Mutations in a nanobody modelled against a Liquorilactobacillus vini UspA domain-containing protein

The target was the UspA domain-containing protein of Liquorilactobacillus vini.

Target sequence: MMKENQPPQLLVCLSNSASNRQTLRLAADLAAGRQAKLSGIYISQSSTLVNDPGLLANFRLAEDLGMKITILYGTDRVHLLSEYAKQKKITTLIYERGYLKG

Starting nanobody, numbered sequentially along the chain: QVQLVESGGGLVQAGGSLRLACIASGRTEGLYEMAWFRQAPGKEREFVAAINWIIDRTYYGESVKGRFTISRDNAKNTVYLQMNRLKPEDTAVYFCAARKDFGPGYRDEGEYDFWGQGTQVTVSS

Computed backbone of the complex, before any changes:
Amino acid sequence: MMKENQPPQLLVCLSNSASNRQTLRLAADLAAGRQAKLSGIYISQSSTLVNDPGLLANFRLAEDLGMKITILYGTDRVHLLSEYAKQKKITTLIYERGYLKG
Amino acid sequence: QVQLVESGGGLVQAGGSLRLACIASGRTEGLYEMAWFRQAPGKEREFVAAINWIIDRTYYGESVKGRFTISRDNAKNTVYLQMNRLKPEDTAVYFCAARKDFGPGYRDEGEYDFWGQGTQVTVSS
């Protein structure tokens, strides 16, 4: 049995909301159970990242949970996320309710 | 592209101090983590320290913990490495590195996309 293996690739969408913390913890539990690689993404509509205490707290939690975090910039969240997921061969996308609504 | 330029290297006696600087220029938007690595002759490149200024965290290799301090000047896109109580074992070329993601993997040279040319530090006994 010879396969070109990569571990499952879980990607968690980050936001500045307090509810994102539960999503981050659930994703870490799922990744541990699947022995998956876990990463996080934040898509900013601003060309610079503003000082947002809620967002920074979620970034810190994500790092504590073992997530490498990528920040992308642009207004078309769904497009950016889709292209990134294809490029990184993401097998599972994890996000809180409402994240994809514009 | 991001360009990184190190300075502050030189010859110093054991027990002395040096302060290295790394100035980032070019397309620096989206840089949130930078690191120092070092390479002694005949050895693999070794993680020294990293700083993440979006979440305000610093990290150190075990051999330098307590002696080296990494810091950043936000106004100048400059990261510093203050090296105190230098030992002959600290002799190496010191490289500045930067990445546009952050988090786990800060110790892994393969995670860094941008590198300086290096600055020589020589510690004599």

All structures and effects described here came from computation, and none was measured experimentally.

The Y32N mutant was predicted to outperform the starting nanobody in binding the target. In CDR1, Tyr32 had packed against target Leu49 and Ile71 and hydrogen-bonded to target Tyr73, whereas Asn32 only grazed Ile71. Elsewhere, binder Ile54 gained contact with Ile71 and binder Asp101 formed a hydrogen bond to target Thr70. Binder Glu33 no longer lay near the like charge of target Glu63, although binder Ile55 lost a backbone hydrogen bond to target Arg60. The smaller side chain may have let the neighbouring loops settle more favourably. This mutant became the working design.

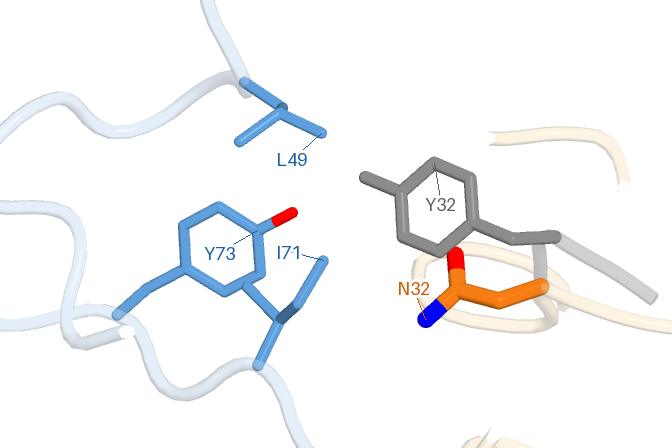
Y32N beside target Leu49, Ile71 and Tyr73, with the old side chain in gray, the new one in orange and target residues in blue. These views use one predicted model apiece and draw its polar contacts as dashes; the text counts only contacts that most of the models share.

When I54S was set against the working design, its predicted binding was far inferior. Ile54, in CDR2, had rested on a hydrophobic patch formed by target Leu49, Phe59 and Ile71, of which Ser54 reached only Phe59. The backbone hydrogen bond from binder Ile55 to target Arg60 returned, but the bond from binder Asp101 to target Thr70 disappeared. A small polar side chain probably left too much of the patch uncovered. Ile54 was retained.

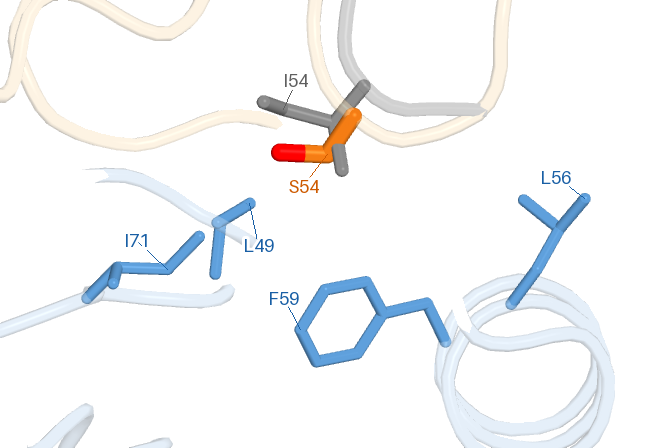
I54S with target Leu49, Leu56, Phe59 and Ile71.

For the W53L mutant, predicted affinity rose relative to the working design. Neither tryptophan nor leucine at this CDR2 position made lasting contact with the target, and the only change at the interface was that binder Ile55 stopped packing against target Glu63. The contacts therefore did not explain the gain, although an indirect effect on the loop carrying Ile54 was possible. W53L was carried forward.

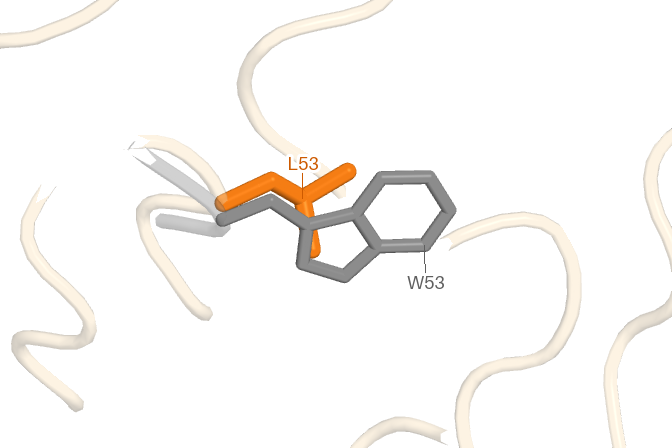
W53L, with no target residue near enough to be drawn.

The nanobody carrying E29S was predicted to match the working design. Glu29, in CDR1, had no stable contact with the target, and Ser29 merely brushed target Tyr73. Removing a negative charge at the margin of the interface appeared to matter little, and the mutation was not kept.

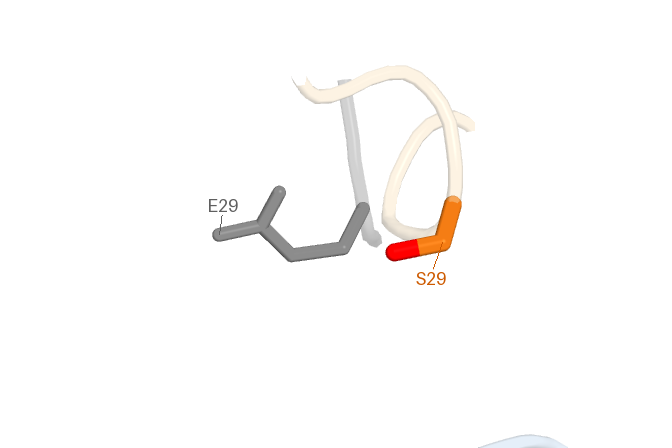
The E29S site, with no target residue within drawing distance.

In a comparison of M34S with the working design, computed binding was essentially indistinguishable. This CDR1 position did not engage the target as either methionine or serine, consistent with the lack of effect despite the change in size and polarity. Met34 was retained.

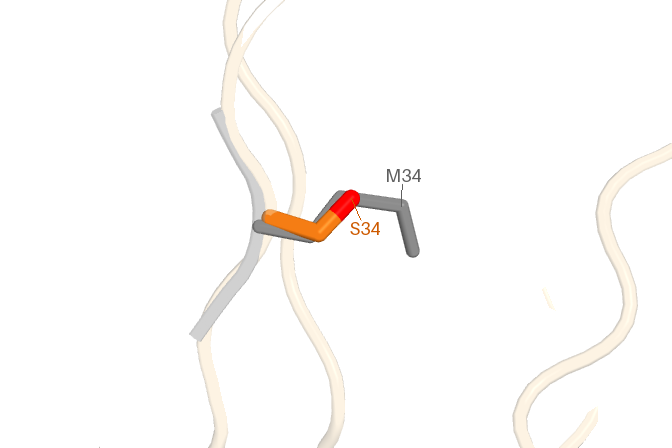
Close-up of M34S, with no target residue close enough to appear.

For the E33A+D101T+R107S+G110S mutant, predicted affinity increased. Of these positions, only Asp101 in CDR3 had been in steady contact with the target, forming a salt bridge with Lys68 and a hydrogen bond to Thr70. Thr101 gave up both but still packed against Lys68, and the other new residues stayed clear of the target. Meanwhile, binder Tyr106 came to lie against target Glu63 and hydrogen-bond to it. This new interaction may have offset the losses, but no single mutation could be credited. All four entered the working design.

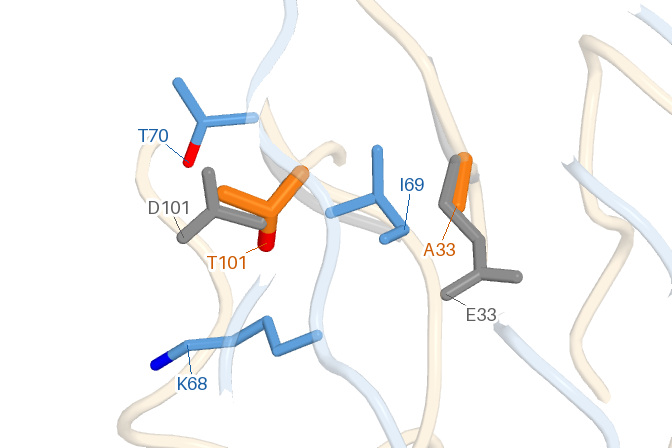
D101T and E33A with target Lys68, Ile69 and Thr70.

With G30S, the nanobody was expected to bind about as well as the working design. Neither Gly30 nor Ser30 made a persistent contact from CDR1, so the added hydroxyl group had no evident partner on the target. The mutation was not adopted.

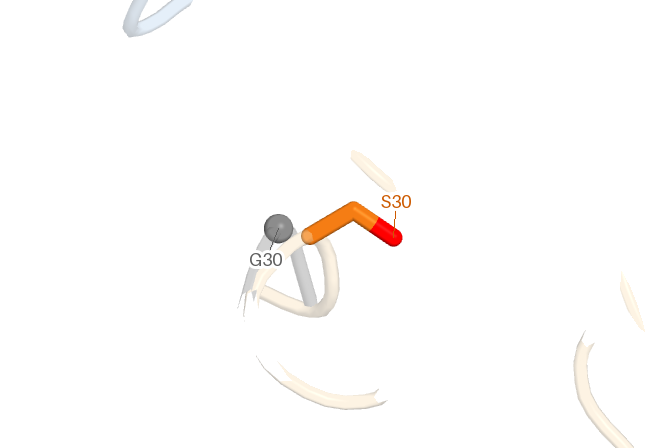
The G30S site, with no target residue near enough to be shown.

Set against the working design, E111N showed inferior predicted binding. Glu111, in CDR3, had formed a salt bridge with Lys68 on a target strand. The shorter, neutral Asn111 made no lasting contact, and binder Thr101 also lost its packing against Lys68. With Asp101 already replaced, Glu111 had been the remaining acidic partner of this lysine, which probably made its removal costly. Glu111 was kept.

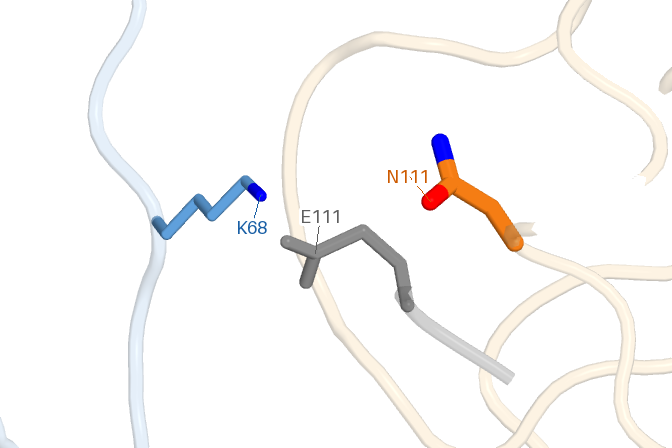
E111N with target Lys68.

For N32M, predicted affinity fell sharply. Met32 packed against target Ile71, which Asn32 had only grazed, and binder Phe102 gained contact with target Glu63. However, binder Thr101 separated from target Lys68, and binder Pro104 from target Met67. Together with the earlier tyrosine result, this suggested that a large side chain at position 32 could make contacts of its own while compromising the fit of CDR3. Asn32 stayed in the working design.

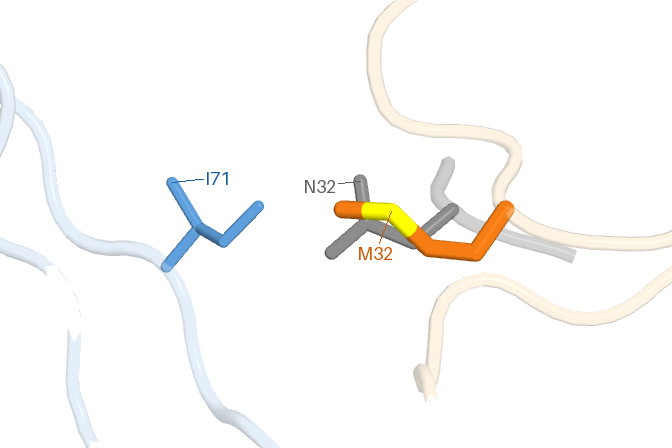
N32M with target Ile71.

The N52R+R99Q+F102E+P104S mutant was predicted to underperform the working design by a wide margin. No reliable binding arrangement was obtained, so its contacts could not be assigned. Before mutation, binder Asn52 had hydrogen-bonded to target Glu63, and binder Arg99 had lightly touched target Lys68. In CDR3, Phe102 had packed against target Phe59 and Ile69 and formed a backbone-to-backbone hydrogen bond with Ile69, while Pro104 had rested on the target loop at Gly66 and Met67. Placing a charge on a hydrophobic surface and removing a rigid proline were both plausible causes, but the individual effects were not separable. None of these mutations was kept.

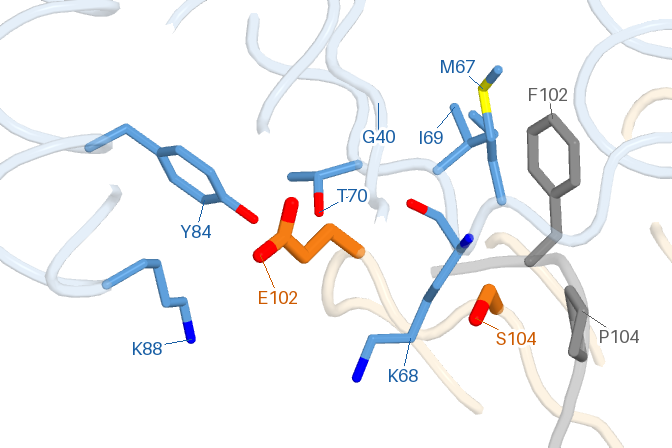
F102E and P104S laid onto the pose of the earlier design, with target Gly40, Met67, Lys68, Ile69, Thr70, Tyr84 and Lys88.

When R99D was compared with the working design, its computed binding was weaker. Both arginine and aspartate at this CDR3 position made only glancing contact with target Lys68. An acidic residue might have seemed to suit the lysine, but no salt bridge formed, and the contacts offered no explanation for the decline. Arg99 was retained.

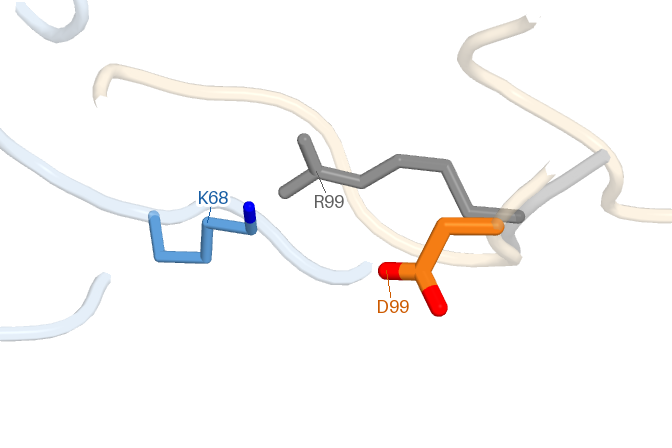
R99D with target Lys68.

For L31I, predicted affinity stayed roughly level. The exchange of similar hydrophobic side chains occurred at a CDR1 position that had no stable contact with the target before or after. The working design was unchanged.

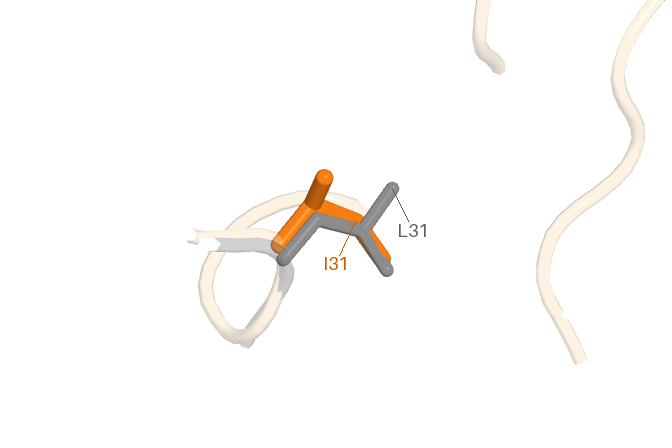
The L31I site, with no target residue close enough to be drawn.

The nanobody carrying I55Y was predicted to perform on a par with the working design. In CDR2, Ile55 had packed against Arg60 on the target helix. Tyr55 kept this contact, extended to target Phe59 and hydrogen-bonded to target Glu63. At the same time, binder Arg57 lost its packing against Arg60 and its salt bridge with Glu63. The gains and losses may have cancelled, and the mutation was not carried forward.

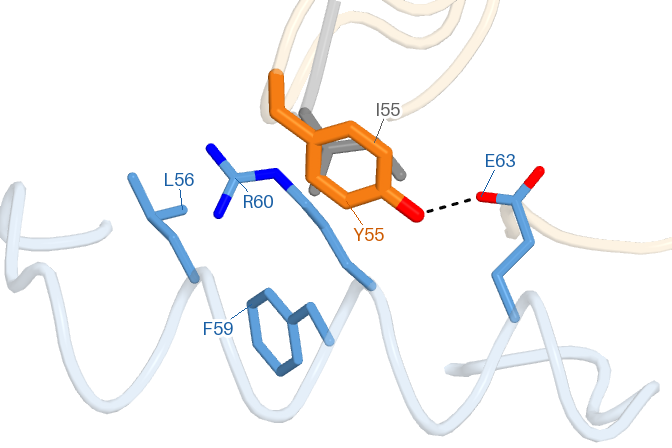
I55Y with target Leu56, Phe59, Arg60 and Glu63.

Set against the working design, I55V was much the same in predicted binding. Val55 packed against target Arg60 just as isoleucine had. Since both a smaller and a larger residue were tolerated, this position appeared to place little demand on side-chain size. Ile55 remained.

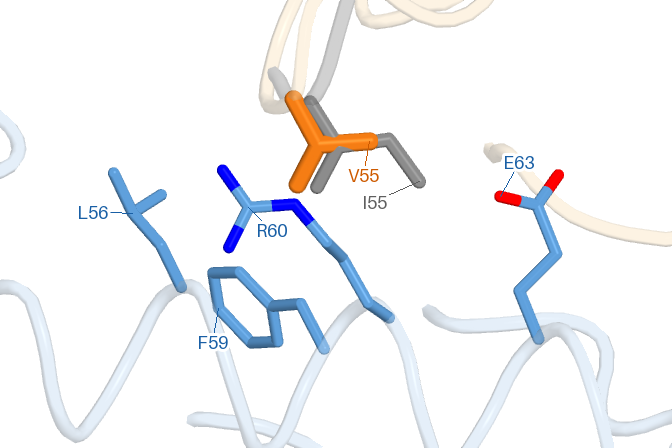
I55V beside target Leu56, Phe59, Arg60 and Glu63.

For E111L, computed affinity dropped. Leu111 could not reproduce the glutamate's salt bridge and made only marginal contact with target Lys68. Binder Thr101 and Pro104 lost their packing against target Lys68 and Met67, respectively. Binder Phe102 gained contact with target Glu63, while binder Arg57 came near the like charge of target Arg60. The decline with both a polar and a hydrophobic neutral residue pointed to the negative charge as the useful feature of position 111. Glu111 was retained.

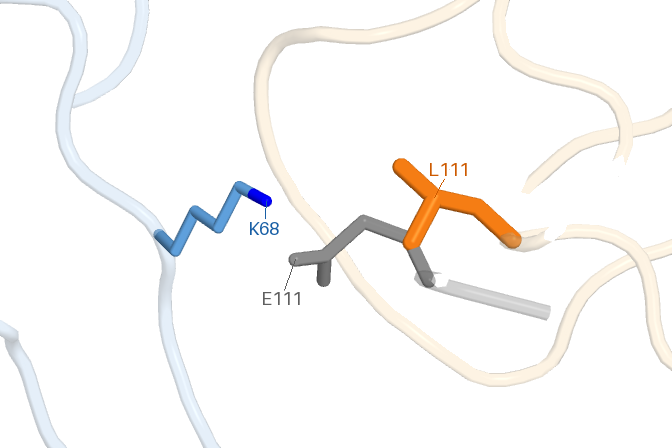
E111L with target Lys68.

The N52R+I55L+T101N+Y106D mutant was predicted to bind far less well than the working design. Its position on the target could not be modelled with confidence, leaving the new contacts unknown. Binder Asn52 and Tyr106 had both hydrogen-bonded to target Glu63, while binder Ile55 and Thr101 had packed against target Arg60 and Lys68, respectively. Aspartate at position 106 could have repelled Glu63, and arginine at position 52 could have crowded it. N52R was common to both mutants that lacked a reliable pose, but it was never tested alone. The working design was unchanged.

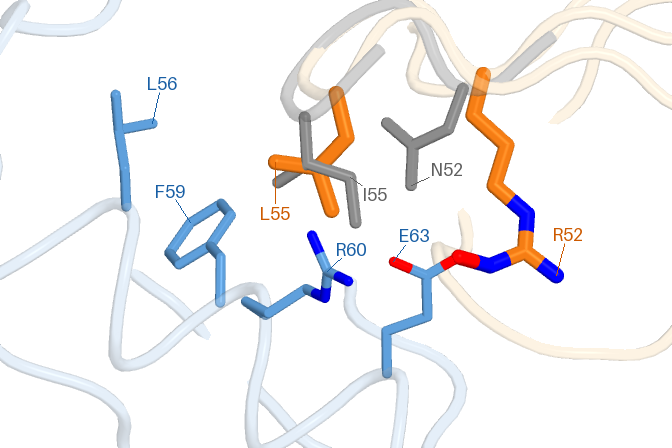
I55L and N52R with target Leu56, Phe59, Arg60 and Glu63.

When G105T was set against the working design, its predicted binding was superior. Position 105, in CDR3, had no steady contact with the target in either form. However, the adjacent Pro104 gained packing against target Lys68, and binder Tyr59 gained packing against target Glu63. Replacing a flexible glycine with a branched residue may have restrained the loop in a shape that fitted better. G105T was carried forward.

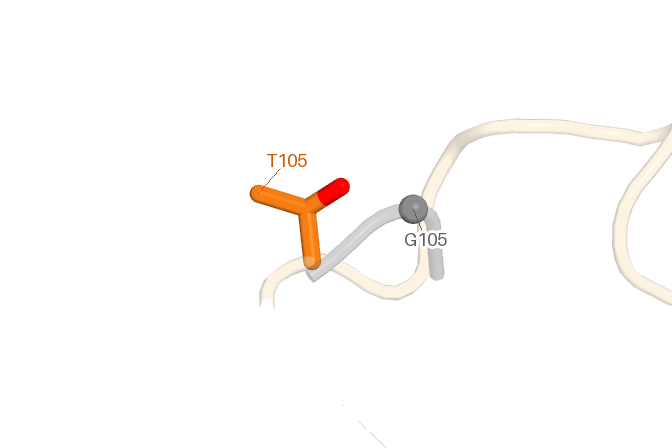
The G105T site, with no target residue near enough to be drawn.

For R99D, now introduced into the working design containing Thr105, predicted affinity again fell. Aspartate, like arginine, only brushed target Lys68, and this time binder Tyr59 also lost its packing against target Glu63. That loss had not accompanied the earlier decline, so it was unlikely to be the whole cause. Arg99 may have helped to support the nanobody's own loops, and it was retained.

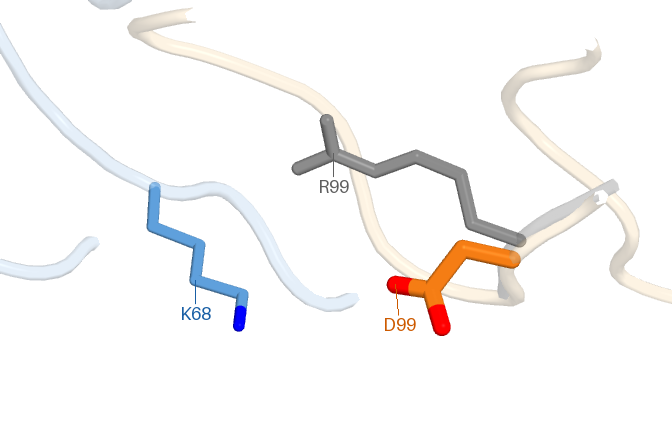
R99D in the Thr105 background, with target Lys68.

The best design overall carried Y32N+E33A+W53L+D101T+G105T+R107S+G110S. It was predicted to bind far better than the starting nanobody, and its interface was modelled with confidence.

Final sequence: QVQLVESGGGLVQAGGSLRLACIASGRTEGLNAMAWFRQAPGKEREFVAAINLIIDRTYYGESVKGRFTISRDNAKNTVYLQMNRLKPEDTAVYFCAARKTFGPTYSDESEYDFWGQGTQVTVSS

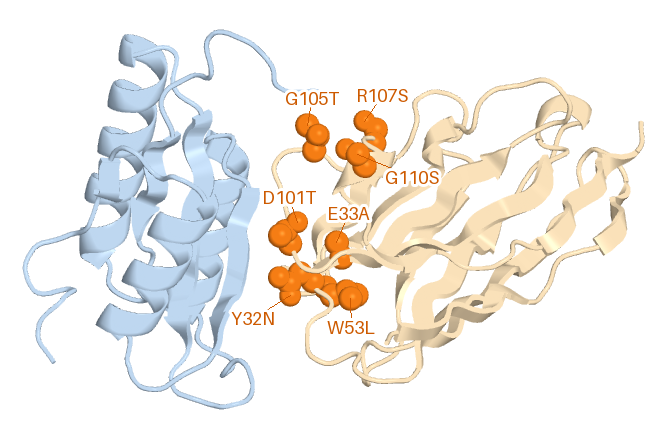
The whole final complex, with the target in pale blue, the binder in pale orange and side chains that differ from the start as orange spheres.

The predictions favored a binder that covered the target's hydrophobic patch and paired with the charges beside it. Binder position 54 called for a substantial hydrophobic side chain against target Leu49, Phe59 and Ile71. Binder Phe102 supplied aromatic packing against Phe59 and Ile69 and a backbone hydrogen bond to the target strand, while binder Pro104 covered target Gly66, Met67 and Lys68. An acidic residue was favored at binder position 111 to meet Lys68, whereas threonine sufficed at position 101. On the target helix, Glu63 was met by the hydrogen-bond donors Asn52, Tyr59 and Tyr106 of the binder, and binder Arg57 formed salt bridges with both Glu63 and Asp64. The individual contributions of these helix partners, and of Phe102 and Pro104, were not isolated.

Away from the main contacts, the predictions favored a small polar residue at binder position 32, leucine at 53 and threonine at 105. Position 55 accepted isoleucine, valine or tyrosine, and the mutations at 29, 30, 31 and 34 made little difference. The predictions disfavored serine at 54, neutral residues at 111, bulky residues at 32 and aspartate at 99, as well as combined mutations that placed new charges among the residues contacting target Glu63 and Ile69.